A leucine at the end of a helix lay in the middle of the site that a designed nanobody covered on its target, a DUF397 domain-containing protein from Nocardia. All structures and changes in binding described here were predicted by computation, and none was measured.

Target sequence: MATTARRQGPDSGWFTSSFSNNGNQCVEVRITDEQVYVRDSKFQATPETPHPTIAVPTTLWTTFLHCLLLGSPHPTVSAHVTPDGSATLRHAGTTLEFTAEEWTAFVAGVRENEFAVVG

Starting nanobody, numbered sequentially along its chain: EVQLVESGGGLVQPGGSLTLSCAASGSLFSLFIVAWYRQAPGKKRELVAGIDNGGQPFYMDSVKGRFTISRDNAKNSVYLQMNSLRAEDTAVYYCAAVSPKAYQNSVDYWGQGTLVTVSS

In silico complex, binder last:
Amino acid sequence: MATTARRQGPDSGWFTSSFSNNGNQCVEVRITDEQVYVRDSKFQATPETPHPTIAVPTTLWTTFLHCLLLGSPHPTVSAHVTPDGSATLRHAGTTLEFTAEEWTAFVAGVRENEFAVVG
Amino acid sequence: EVQLVESGGGLVQPGGSLTLSCAASGSLFSLFIVAWYRQAPGKKRELVAGIDNGGQPFYMDSVKGRFTISRDNAKNSVYLQMNSLRAEDTAVYYCAAVSPKAYQNSVDYWGQGTLVTVSS
Repeated sequence: MATTARRQGPDSGWFTSSFSNNGNQCVEVRITDEQVYVRDSKFQATPETPHPTIAVPTTLWTTFLHCLLLGSPHPTVSAHVTPDGSATLRHAGTTLEFTAEEWTAFVAGVRENEFAVVG
Repeated sequence: EVQLVESGGGLVQPGGSLTLSCAASGSLFSLFIVAWYRQAPGKKRELVAGIDNGGQPFYMDSVKGRFTISRDNAKNSVYLQMNSLRAEDTAVYYCAAVSPKAYQNSVDYWGQGTLVTVSS
């Protein structure tokens, strides 16, 4: 039985893992034809401080997700996971830090194919 | 328990081709992500290509367009077709398997490796 990622509002295109318990503390993902975007839902964006966002080409995202499940480093999309389960995600000079709860829920969603690029 | 046995390695000239096979014992092989890693002398083992339990292949950039992975679940086997081989492809190639439902984010099973040498 597959699970379905949780939408973050009807028109935003951002969604989170169905395993997230708190919509304000999540790994948020937005998938387009060419790029996958990742951001931290707990960040408070303003016009002067826009929302930090990692942008990953869809082909790299797919291999990154497989690398994550294999426990293998991806050559250009870096996820450093500490022993307590928190994670630092970095690509192309942008770094996001996620708590253990946020990252664990994200990985659970990855295992259930909630963040896969379709077609 | 799953045991993985690689075969098909050997000596080949640059530009040549080889097919590697990974044969698995045990049930439920169709549920695993299967990947090929390689390790050249003095280097870290690196992911090369894989195929998930839904049959979707994925390739690292160094081999994309030259290598093709496939699986035959009836034979509990995964194949890596290696074309346009280069000297830098010389390595011991390892088959690896992981269940995507496993909670540990690491390879569950490794084969013993098969040597590929690309040399003129």

That leucine, target L70, was surrounded by binder residues I33, A35, L47, F58 and V98. Nearby, binder D52 hydrogen-bonded to target H66, while the binder's CDR3 loop reached target R111 and E112. This design served as the first running best.

Replacing a CDR3 glutamine with lysine, Q104K, left the modelled interaction about as strong as before. The glutamine had only grazed target R111, and the lysine found no lasting partner. Binder M60 also lost its contact with target C67, at no evident cost. The replacement was not kept.

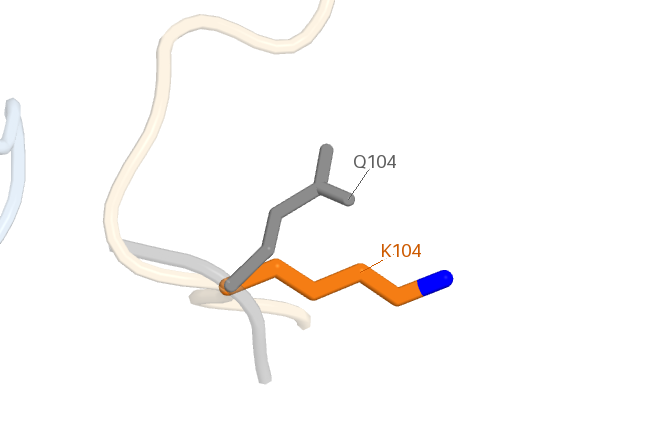
Q104K is shown with the old side chain gray and the new one orange; target residues, blue in close-ups, are too distant to appear here. Dashes in these pictures mark polar contacts in a single prediction; the text follows the consensus of the predictions, so the two can differ.

The variant A102S, also in CDR3, was expected to bind about as well as the starting design. Unlike the alanine, the serine engaged the target, through a backbone hydrogen bond to R111, but binder M60 again left target C67. The running best was unchanged.

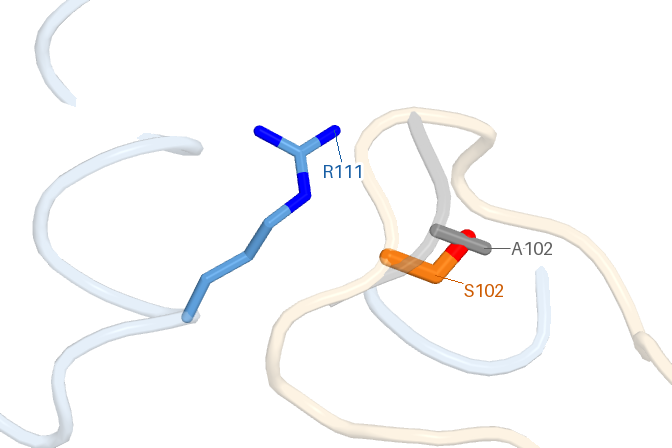
A102S is shown beside target R111.

With F58H in CDR2, the modelled interaction became much weaker. The phenylalanine had rested against target H66 and L70, whereas the histidine variant could not be placed reliably on the target. A smaller, more polar ring probably made a poor cover for the leucine.

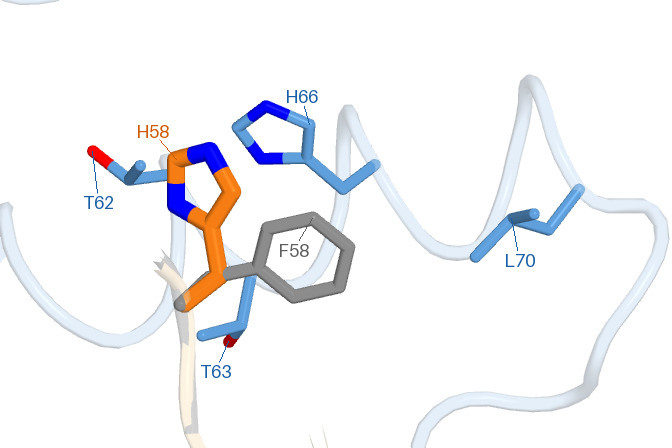
F58H is overlaid on the earlier design's pose, with target T62, T63, H66 and L70.

V98S, at the base of CDR3, was expected to make a much stronger binder. The valine had pressed against target L70, while the serine only brushed L69 and L70. Binder S106 gained a backbone-to-backbone hydrogen bond with target L69, although binder A35 eased away from L70 and binder K101 lost its salt bridge to target E112. The smaller side chain may have let the loop's backbone settle against the end of the helix. This variant became the running best.

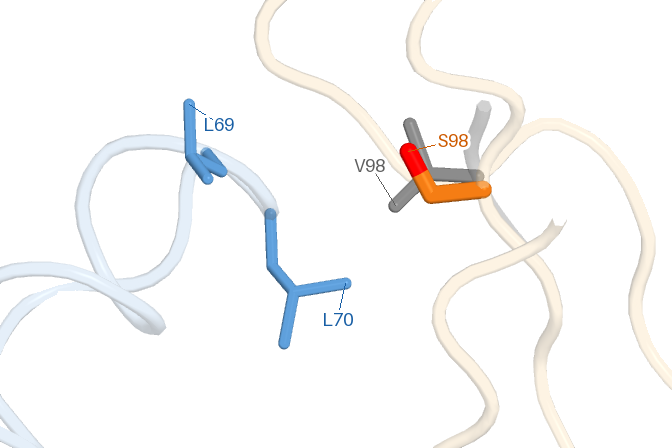
V98S is shown with target L69 and L70.

The CDR2 replacement Q56I weakened the modelled interaction. The glutamine had lightly touched target T62 and H66, and the isoleucine held no steady contact. In CDR3, K101 gained a backbone hydrogen bond to target R111, and N105 met target L68 but lost its backbone bond with target G71. That loss, or a nonpolar group left without a partner, might explain the result. Glutamine was retained.

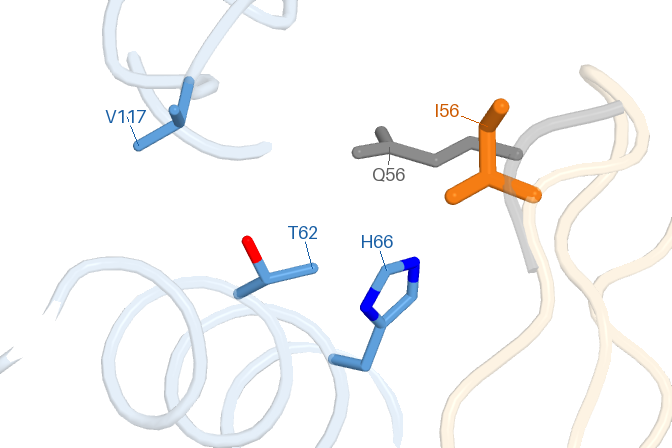
Q56I is shown near target T62, H66 and V117.

Y103T in CDR3 made little difference to the predicted binding. The tyrosine had lain against target R111, which the shorter threonine scarcely reached, so the ring's contact seemed to contribute little. The running best stood.

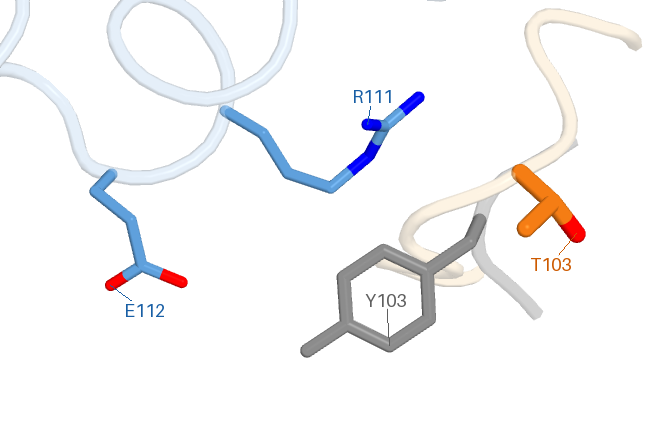
Y103T is shown with target R111 and E112.

The variant N105Y was expected to be a weaker binder than the running best. This CDR3 asparagine had contacted target L69, hydrogen-bonded to R111 and paired its backbone with that of G71. Tyrosine kept the first two contacts and added packing against target V107 and R111, but the G71 bond disappeared, as did the bond between binder S106 and target L69. The bulky ring probably displaced the loop, costing backbone bonds worth more than the added packing.

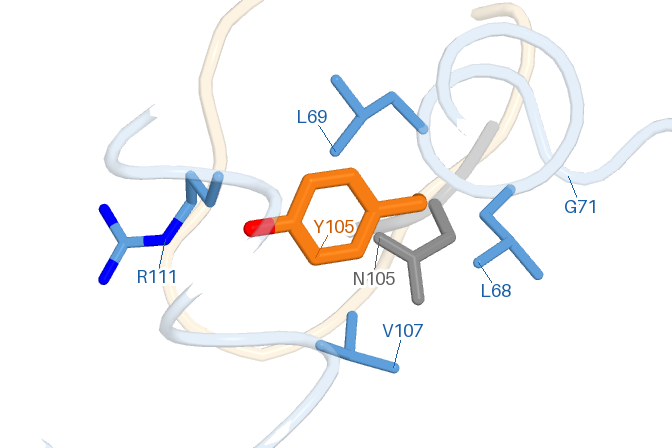
N105Y is shown among target L68, L69, G71, V107 and R111.

When F58A shortened the CDR2 phenylalanine to a methyl side chain, the modelled interaction got far weaker. No dependable arrangement of the complex emerged. Although nonpolar, alanine was presumably too small to span target H66 and L70 as the ring had.

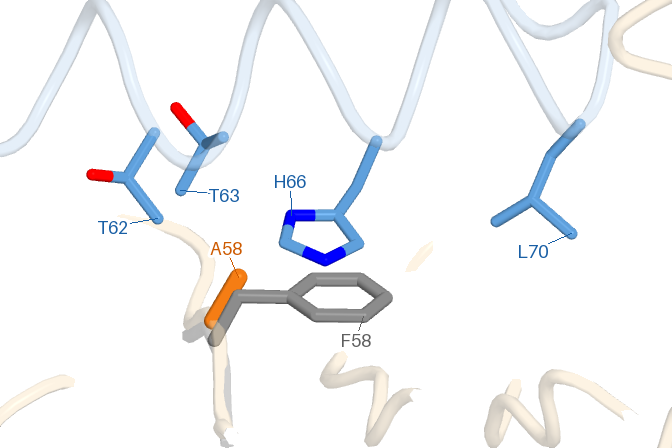
F58A is superimposed on the earlier design's pose, near target T62, T63, H66 and L70.

An aspartate at that position, F58D, was also expected to give a much weaker binder. The complex could not be modelled with confidence, so the new contacts were unknown. In the old pose, aspartate would have put a charge beside target L70, where shedding its water would probably be costly.

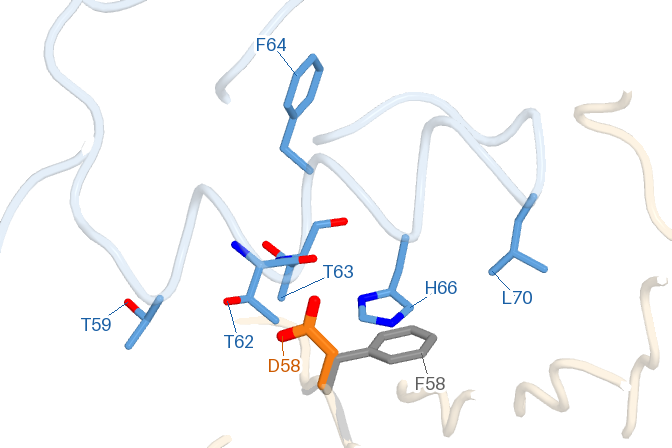
F58D is laid onto the earlier design's pose, with target residues including T62, T63, H66 and L70.

With G54Y in CDR2, the modelled interaction got stronger. The glycine had made no stable contact, but the tyrosine reached target N113 and lay against it. Binder Q56 gained a hydrogen bond to the same asparagine, and binder D52 added packing against target H66. The ring appeared to extend the interface and help seat its neighbors. G54Y joined V98S in the running best.

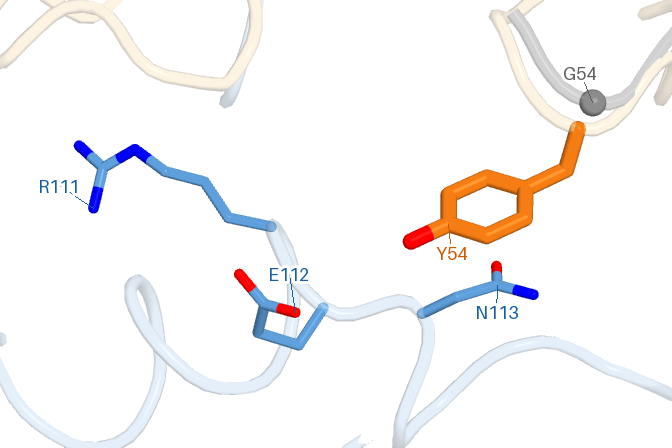
G54Y is shown with target R111, E112 and N113.

On this background, the variant F58Q was expected to be a far weaker binder. The ring that had covered target H66 and L70 was gone, and no trustworthy pose was found. Glutamine offered length without charge, but apparently could not stand in for a flat, nonpolar face. Phenylalanine stayed.

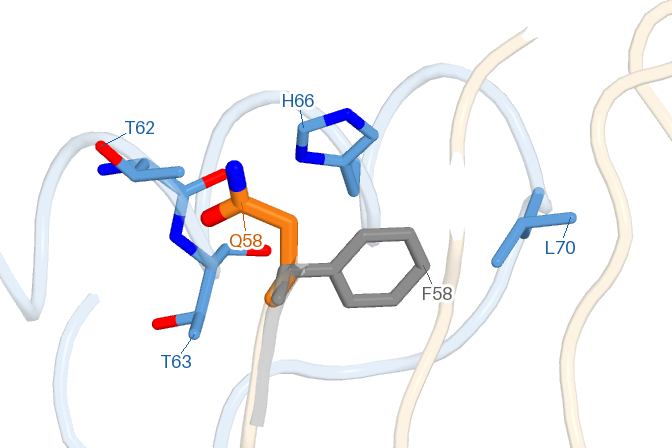
F58Q is placed on the earlier design's pose beside target T62, T63, H66 and L70.

The modelled interaction held roughly steady after S106I in CDR3. The serine's backbone bond with target L69 gave way to glancing contacts with L69, L70 and G71. Meanwhile, binder Y54 gained a hydrogen bond to the backbone of target R111 and a contact with E112, and binder Y103 settled against R111. These gains may have offset the loss, but the replacement was not carried forward.

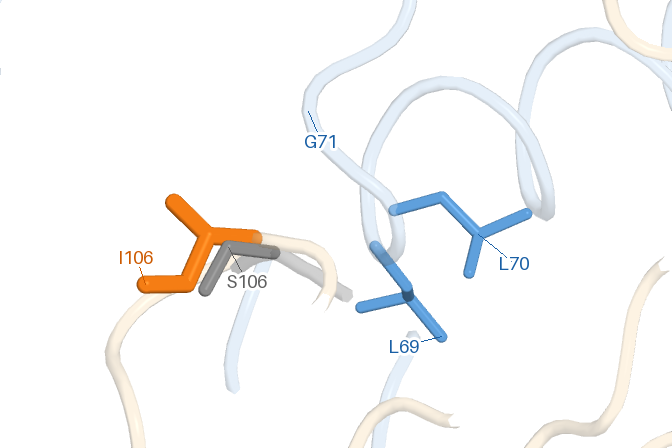
S106I is shown with target L69, L70 and G71.

Q56I, now made alongside Y54, left the modelled interaction much weaker. Here the glutamine had been hydrogen-bonded to target N113, whereas isoleucine merely skimmed H66 and N113. The penalty was larger than before, plausibly because the polar side chain now had a specific bond to lose.

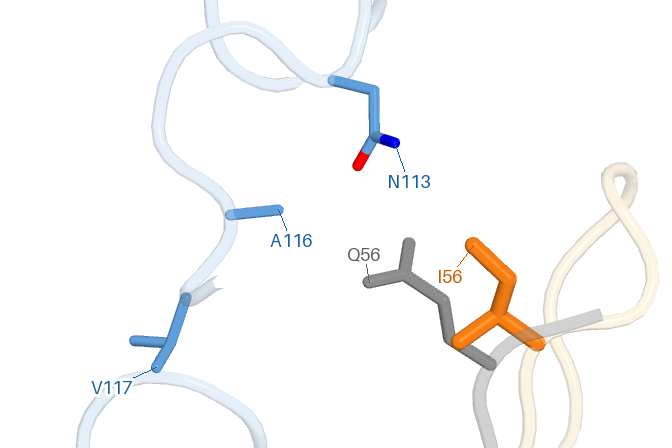
Q56I is shown near target N113, A116 and V117.

The CDR3 variant P100E was expected to be neither a clearly stronger nor a clearly weaker binder. The proline's backbone hydrogen bond to target R111 was lost, and the glutamate only grazed L69 and R111, forming no salt bridge despite its charge. A new hydrogen bond from binder Y54 to the backbone of R111 perhaps compensated. Proline was kept.

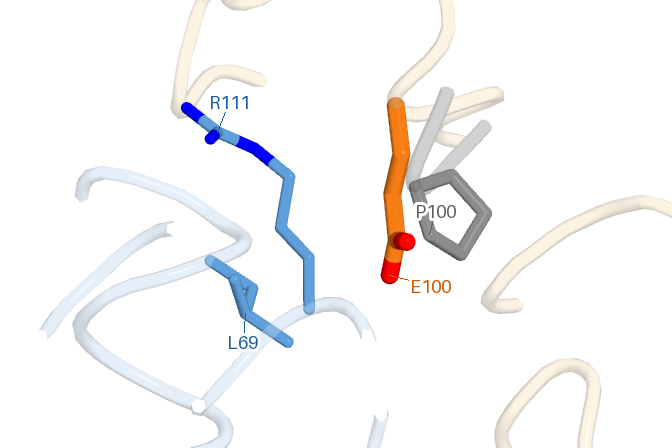
P100E is shown with target L69 and R111.

After I33Y in CDR1, the modelled interaction was far weaker. Like the isoleucine, the tyrosine sat against target L69 and L70, and it added a hydrogen bond to H66. However, binder D52 lost both its hydrogen bond and its packing with H66, and binder Y54 came away from target N113. The larger side chain seemed to reach the histidine at the expense of CDR2.

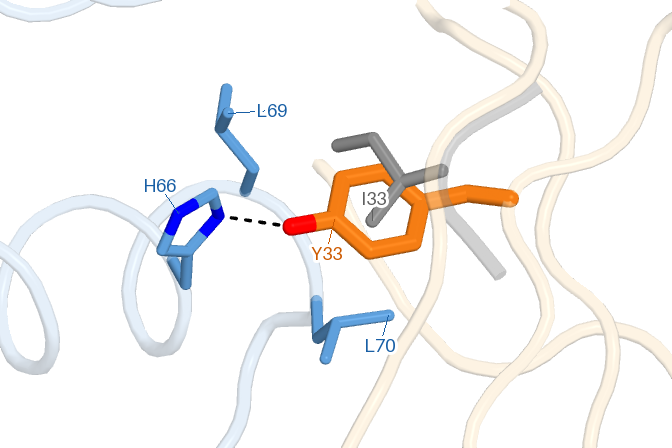
I33Y is shown with target H66, L69 and L70.

A35D, also in CDR1, was expected to produce a much weaker binder. The alanine had been just within reach of target L70, and the aspartate variant had no reliable placement. A charge was probably hard to accommodate among the nonpolar groups around that leucine, and alanine remained.

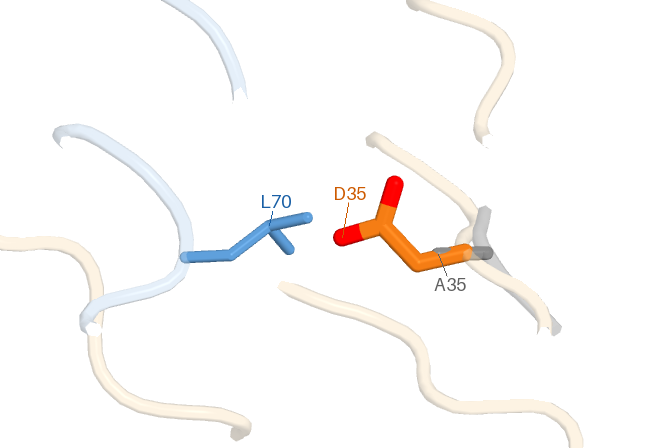
A35D is overlaid on the earlier design's pose next to target L70.

The best design overall carried V98S and G54Y. Its interface was predicted with confidence, and it was expected to be a much stronger binder than the starting nanobody.

Final sequence: EVQLVESGGGLVQPGGSLTLSCAASGSLFSLFIVAWYRQAPGKKRELVAGIDNYGQPFYMDSVKGRFTISRDNAKNSVYLQMNSLRAEDTAVYYCAASSPKAYQNSVDYWGQGTLVTVSS

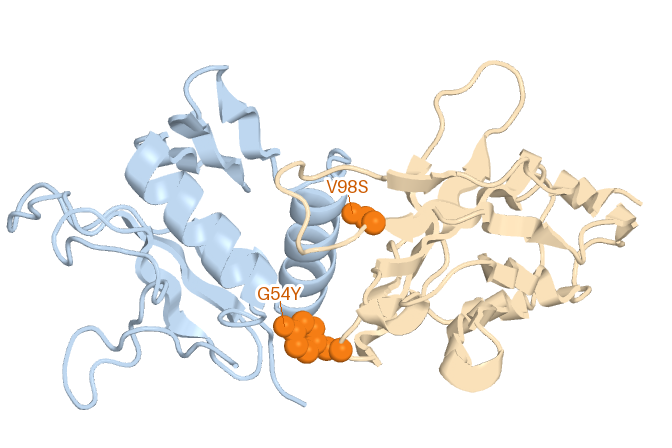
The whole final complex is shown with the target pale blue, the binder pale orange and the side chains from V98S and G54Y as orange spheres.

The predictions favored a binder that covered target L69 and L70 with closely fitting nonpolar side chains. Binder position 58 needed phenylalanine over every smaller or more polar alternative tried, position 33 preferred isoleucine to tyrosine, and position 35 preferred alanine to aspartate. Binder Y37, L47, D52 and M60 also contacted the target, but were never varied.

Around this core, the predictions favored a small serine at binder position 98 and asparagine at 105, a combination that accompanied backbone hydrogen bonds from CDR3 to target L69 and G71. They also favored tyrosine at binder position 54 and a hydrogen-bonding glutamine at 56, both meeting target N113. Binder positions 100, 102, 103, 104 and 106 each tolerated the one replacement tried. The things to avoid were negative charge beside target L70, loss of the phenylalanine ring, isoleucine at binder position 56, and bulky rings at 33 or 105 that added contacts while disrupting existing hydrogen bonds.